# Design review: a minibinder for a polymer-forming cytoskeletal protein

The target was a polymer-forming cytoskeletal protein from unclassified Acidobacteriota.

Target sequence: MKFRLKQSDQVSGFLDKGTNMTGELEFAGTLRIDGNFQGSISTGDNLVIGEHAVVHADIKVGELEIHGQFFGSIQAKHRVEIFPSGRVRGDIHTPVLCVNAGAMLDGGIRMVDERPEETSVATQAISEQSDTEHERP

Starting binder sequence: ARLSLRQRLPSGKEVELTAENYDNPDDIYVEGTDDEEEARRLAEEFFRAMGASGPIELEPVEQ

In silico complex, binder last:
Amino acid sequence: MKFRLKQSDQVSGFLDKGTNMTGELEFAGTLRIDGNFQGSISTGDNLVIGEHAVVHADIKVGELEIHGQFFGSIQAKHRVEIFPSGRVRGDIHTPVLCVNAGAMLDGGIRMVDERPEETSVATQAISEQSDTEHERP
Amino acid sequence: ARLSLRQRLPSGKEVELTAENYDNPDDIYVEGTDDEEEARRLAEEFFRAMGASGPIELEPVEQ
């Protein structure tokens, strides 16, 4: 069924302060959560957990900013940043993690570099000189 | 900017709410229930959660 909101006020974001929602959330673009959410969240783009938010979820995201409280697991493709008011309990998988002074983080962290890496750079070294050291008595 | 929210209701029924432009929202699709009163209630809760204030008036849209 499809419903249309009669124009009265502008909608300002998802899960306004003091609201509660449960479910499996998927979105594209940047979404800000300011209320209480429980379930799972999936996006290829950006999520901002606002200062008043409390989120209990499994999150898959491109980038994540945490200003509020988070409980659960995070899998970020690019980056996670925990701001000074942020409080995180659970596991974080991300190639880049920034934890600001004042933030709280309690849990396991795995930072996986998604870029292929030529780890054997030294093995590519070409022998520049095959001569042995100059003999001097 | 598309948003989809799937929920399991206390009845055990699974519903899905979809907004095609959540950053400038005007329409929401509710699937998973044939009960119009239930669907309308879910849509109202969704828009309230998105910050709508005051009375919420919803119009069914043919689609």

All complexes were modeled and all binding outcomes predicted from them; nothing was measured.

## The helix and the paired strands

M50→H + G51→T + S53→E was inferior by the score to the starting design, which served as the first reference. At the end of the binder's helix, M50 had rested against target F14 and formed a backbone hydrogen bond with target S12. Histidine touched target V11 and F14 but lacked that bond. In the following binder loop, T51 remained peripheral, E53 lost serine's hydrogen bond to target D9, and E57 lost its salt bridge to target K6.

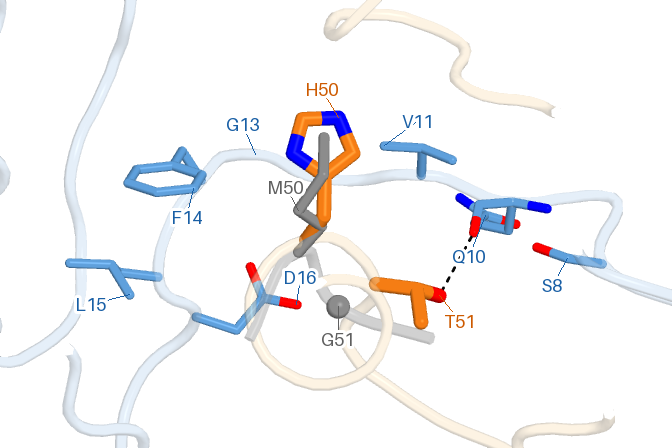
M50→H and G51→T near target V11, F14 and D16, with old side chains in gray, new ones in orange and target residues in blue. In every panel, a dashed line is a polar contact in that particular model; the description keeps to bonds found in a majority of the models.

L3→W + D27→K + Y29→W + F47→K was far inferior by the score. The binder could not be placed reliably, so only the old contacts offered clues. Its L3 had sat among target F14, L25, F27 and L31, its D27 had paired with target K2 and R4, and its F47 had covered target L5. Crowding, charge repulsion and lost hydrophobic contact were all plausible causes.

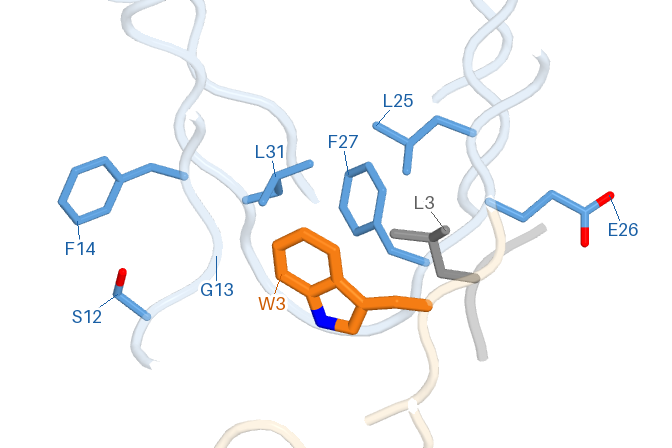
L3→W with target F14, L25, F27 and L31.

The score also rated Y22→W + Y29→D + V30→F + A39→Y inferior. Binder W22 kept tyrosine's hydrogen bond to the backbone of target A28 but not the one to T30, and binder D29 gave up the contacts with target K2. The backbone bond from binder position 30 moved from target M1 to F3, while binder D26 lost its bond to target L5. The pairing between the binder's third strand and the target's N-terminal strand had apparently slipped.

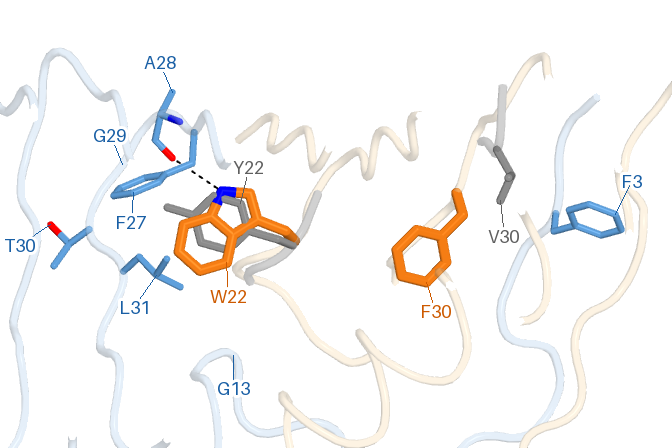
Y22→W and V30→F with target F3, F27, A28, T30 and L31.

I28→H + E45→R + F46→I + M50→R proved far inferior by the score. Again the strand register shifted: binder H28 bonded to target L5 instead of F3, and binder V30 to target F3. On the helix, I46 met target M21 instead of F14, R50 lost the bond to target S12, and R45 reached the backbone of target N20. The new contacts seemed a poor exchange for the original pairing.

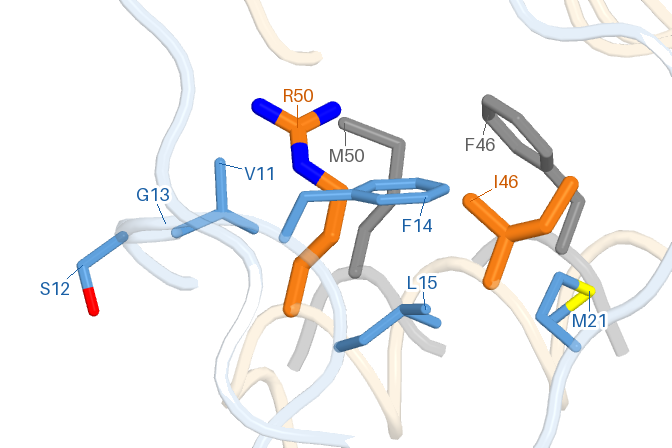
M50→R and F46→I with target V11, F14 and M21.

## The third strand and neighboring helix

D27→E alone was about level with the reference by the score and was not kept. Glutamate made the same salt bridges to target K2 and R4 as aspartate, suggesting that these long, flexible partners could accommodate either length of acid.

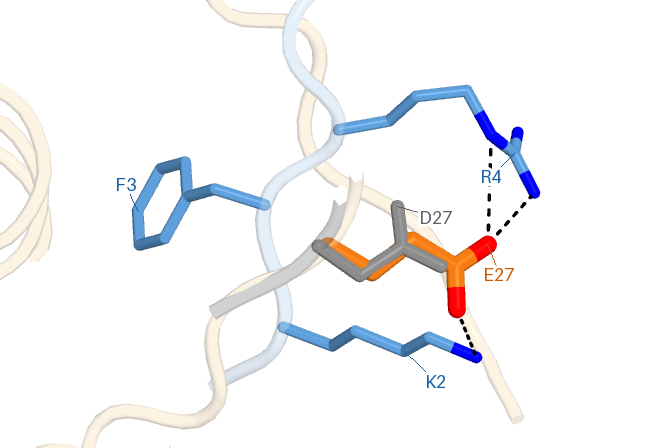
D27→E beside target K2, F3 and R4.

D26→Q + I28→L + A39→S was superior by the score and became the reference. Binder positions 26 and 28 kept their backbone bonds to target L5 and F3, respectively, and serine lay against target M1 and F3 as alanine had. Binder D27 lost its packing against target R4 but retained the salt bridge. These contacts did not explain the gain.

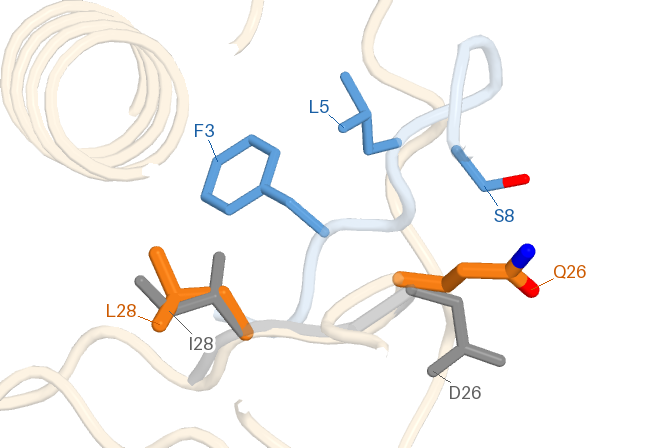
D26→Q and I28→L with target F3, L5 and S8.

On that background, D27→E + Y29→R + A49→W + L58→F was superior by the score, and all four substitutions were carried forward. Binder A49 had made backbone bonds with target L15 and D16. Tryptophan instead spread across target T19, N20, M21, I33, G35 and F37 and hydrogen-bonded to the backbone of N36. An indole suits such a site, offering a broad nonpolar face and a hydrogen-bond donor.

Binder F58 kept leucine's contacts with target F3 and L5, and binder E27 and E59 formed salt bridges with target R4. There were apparent costs: binder R29 put positive charge near target K2, and binder L3 and M50 left target F14. W49 was a likely contributor to the gain, though it was not tested alone.

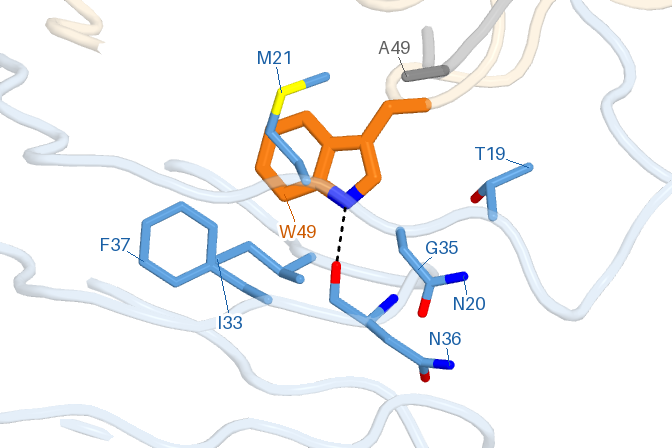
A49→W with target T19, N20, M21, I33, N36 and F37.

## Around target F3 and the binder's loops

A43→G was inferior by the score. The alanine methyl had touched target F3, whereas glycine made no lasting contact. Binder R40 also left that ring, and binder Q26 lost its backbone bond to target L5. Glycine may have both opened a gap and loosened the helix.

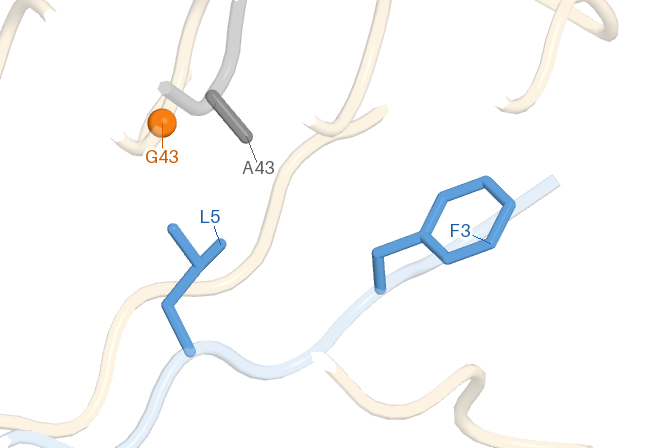
A43→G with target F3 and L5.

With L28→R + I56→W + F58→Y, the variant was far inferior by the score, and no dependable complex emerged. Binder L28 had paired with the backbone of target F3, F58 had contacted target F3 and L5, and I56 had only grazed the latter. Adding charge, bulk and a hydroxyl around these nonpolar residues probably disrupted their fit.

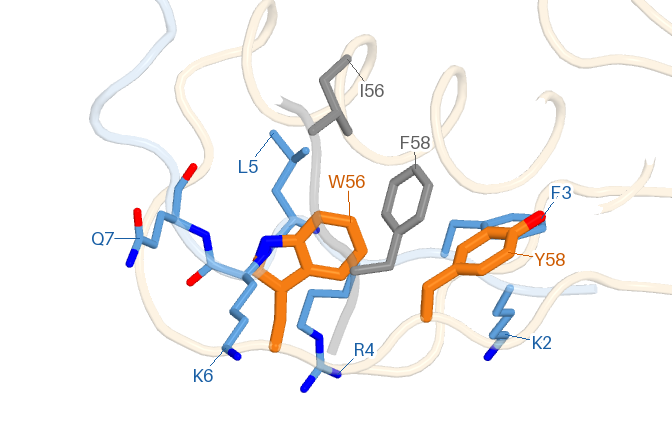
F58→Y and I56→W near target F3, L5 and K6, with the variant superimposed on the reference's pose.

N24→P was superior by the score and became the new reference. Neither residue at this binder loop position made a consistent contact with the target, so the interface gave no explanation. Proline restricts the backbone and may have steadied the loop leading into the third strand.

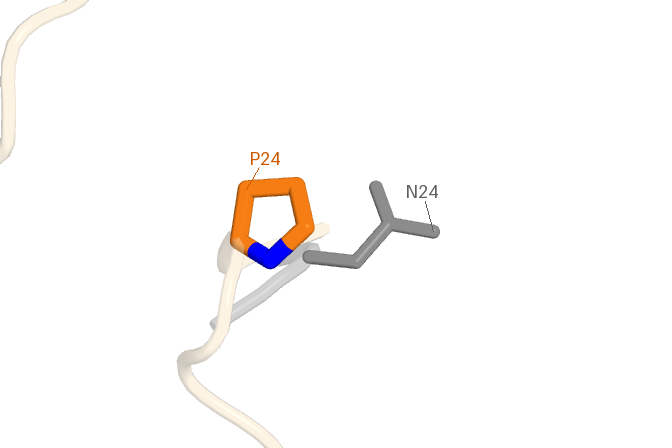
N24→P, with no target residue near enough to be drawn.

By the score, S39→I was inferior. Isoleucine still touched target M1 and F3, but its helix neighbors lost their contacts, E36 with target M1 and R40 with target F3. The larger, branched side chain may have held the target strand away from the helix, a reading consistent with the earlier inferior variant containing Y39.

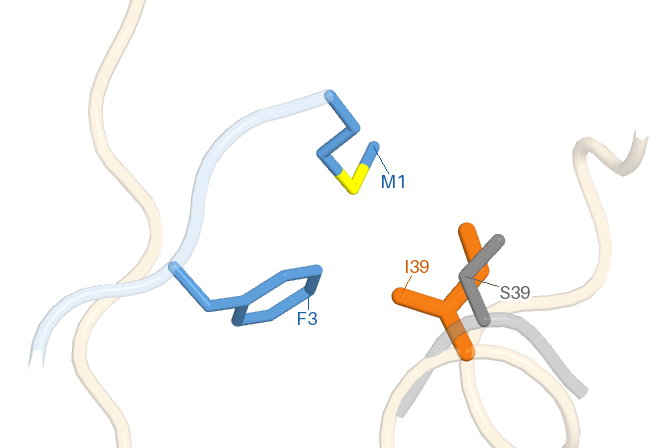
S39→I beside target M1 and F3.

## The first strand and the surface around target M21

L5→A + R6→K + E27→D + W49→K was far inferior by the score and left the binding geometry uncertain. In the reference, binder L5 had lain against target M21, G23 and L25, and binder W49 had covered the adjoining patch. R6→K and E27→D preserved charge, so the loss of two hydrophobic side chains seemed the likelier cause.

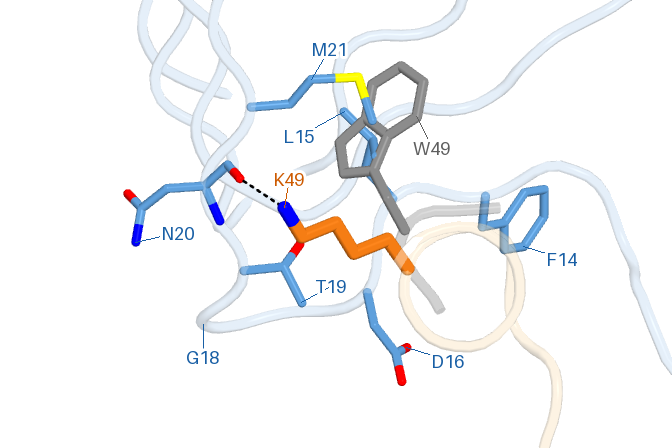
W49→K with target L15, T19, N20 and M21.

L5→F + L28→I + R29→Y + W49→A was likewise far inferior by the score. Binder A49 touched target M21 and regained a backbone bond to D16, but abandoned the rest of the tryptophan site. Binder F5 added target T22 and F37, while binder Q7 lost its hydrogen bond to the T22 backbone. I28 preserved the strand pairing, and Y29 removed the like charge beside target K2. Either W49→A or L5→F could have accounted for much of the decline.

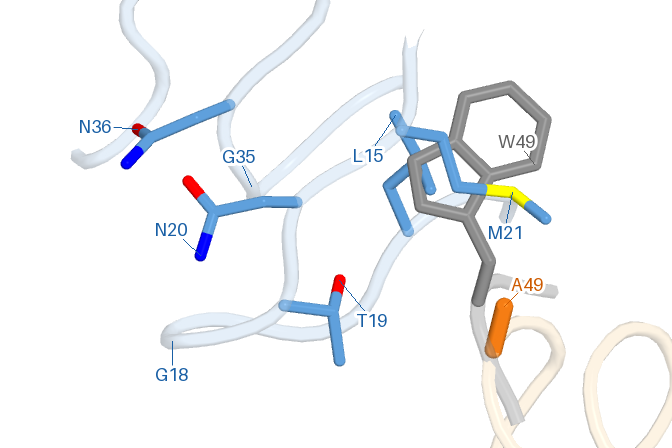
W49→A with target T19, N20, M21, G35 and N36.

## Along the target's N-terminal strand

L28→V left the score essentially unchanged, and the reference kept leucine. Valine made the same backbone bond to target F3. Because this contact ran through the main chain, the exact shape of an aliphatic side chain appeared to matter little.

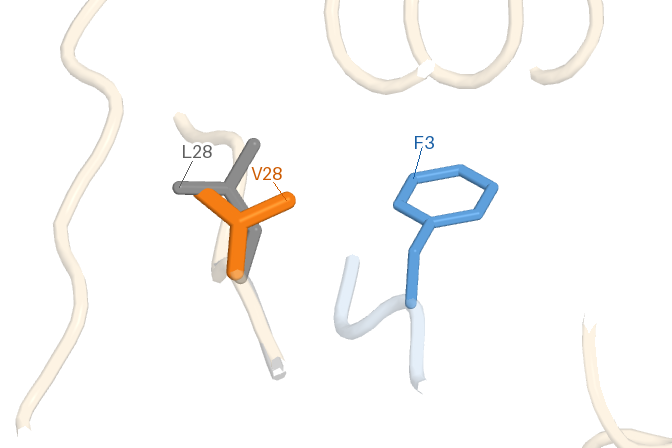
L28→V beside target F3.

L28→F + A43→K + F46→L + F58→W came out far inferior by the score. Binder F28 and K43 both lost touch with target F3. The backbone bonds from binder Q26 and V30 disappeared too, along with the salt bridge from E27 to target R4. Although binder W58 still met target F3 and L5, and L46 met target M21, the third strand had largely come unpaired, perhaps because of added bulk and charge near F3.

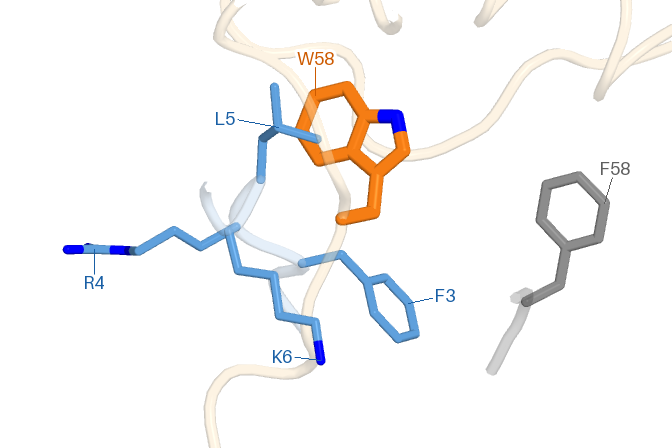
F58→W near target F3, R4, L5 and K6, with the old binder superimposed on the new pose.

## Along the target strand from M21 to A28

The score placed L3→Y + R29→M + F47→Q far inferior to the reference, and the modeled arrangement was unreliable. Binder L3 had fitted against target L25, F27 and L31, and binder F47 against target L5. Methionine removed a positive charge near target K2, but any benefit was presumably outweighed by disturbing those nonpolar contacts. As before, positions 3 and 47 changed together, so their effects could not be separated.

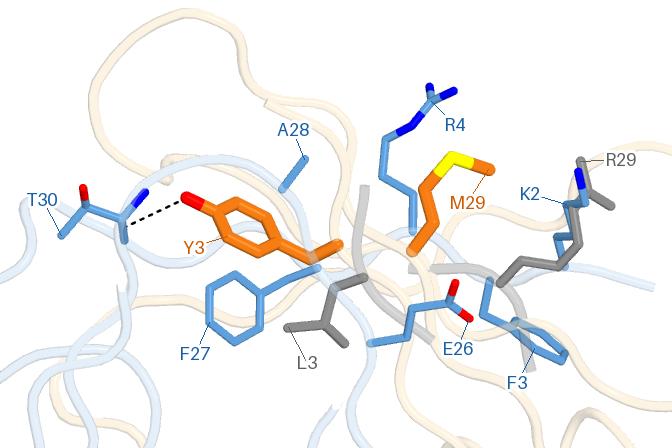
L3→Y and R29→M with target K2, R4, F27 and T30.

Q7→V + S39→I + E45→H + G54→W was far inferior by the score, also without a trustworthy complex. Valine could not reproduce glutamine's side-chain hydrogen bond to target T22, and I39 had already been unfavorable alone. Binder E45 had only brushed target M21 and G54 had no regular partner, leaving their roles unclear.

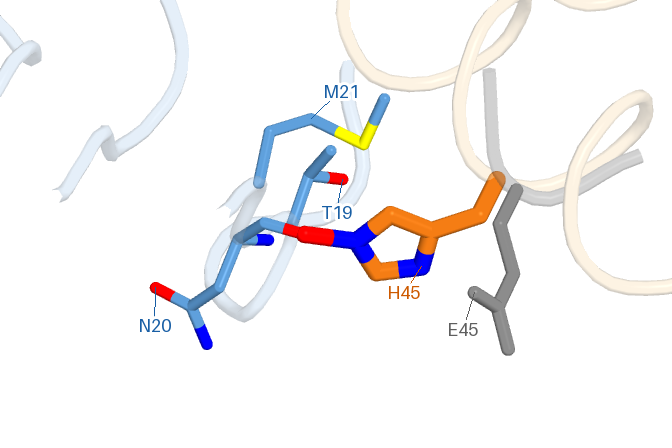
E45→H near target T19, N20 and M21.

L5→F + Q26→N + P60→V was far inferior by the score. Binder F5 added target T22, E24 and F37, binder V60 reached target M1 and F3, and N26 kept the backbone bond to target L5. However, binder Q7 lost its bond to target T22, and W49 exchanged target N20 for L25. Both F5 variants lost that Q7 bond, suggesting that the ring widened its own contact at its neighbor's expense.

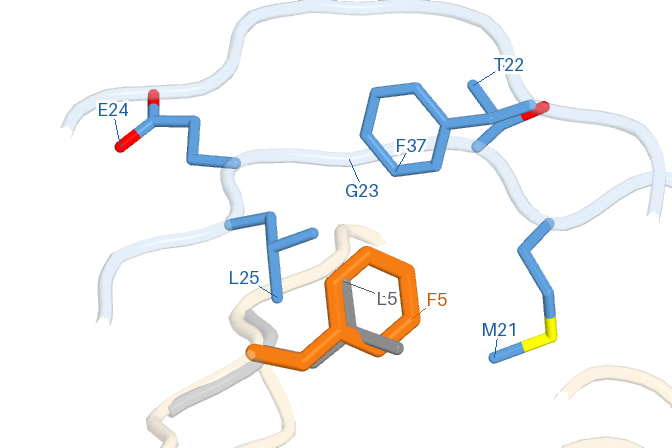
L5→F with target M21, T22, G23, E24, L25 and F37.

## The interface as a whole

The best design was the reference established by N24→P. It carried N24→P + D26→Q + D27→E + I28→L + Y29→R + A39→S + A49→W + L58→F, was far superior to the start by the score, and had a confidently predicted interface.

Final binder sequence: ARLSLRQRLPSGKEVELTAENYDPPQELRVEGTDDEEESRRLAEEFFRWMGASGPIEFEPVEQ

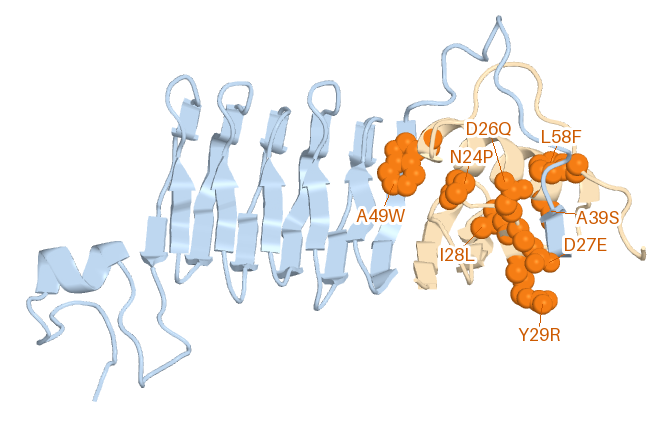
The final complex, with the target in pale blue, the binder in pale orange and side chains that differ from the start as orange spheres.

The predictions favored a binder that paired with two target strands. Binder R2, S4 and R6 bonded to the backbones of target A28, E26 and E24, flanked by hydrogen bonds from binder Q7 and Y22. The target's N-terminal segment was held between binder positions 26, 28 and 30 on one side and 57 and 59 on the other.

On that framework, the favored binder had tryptophan at 49 for the patch around target M21, I33 and F37, leucines at 3 and 5 near target L25, and phenylalanines at 47 and 58 around target L5 and F3. Acids at 27, 57 and 59 complemented target K2, R4 and K6. Small side chains suited the helix face against target F3, with serine or alanine at 39 and alanine at 43. Position 28 accepted leucine or valine, and proline helped at 24 without touching the target.

Single substitutions argued against binder glycine at 43 and isoleucine at 39. Combined substitutions argued, less specifically, against aromatics at 3 or 5, polar residues at 47, charged or aromatic residues at 28, and removing W49. Overall, the predictions favored preserving strand register and hydrogen bonds over adding contacts that disturbed them.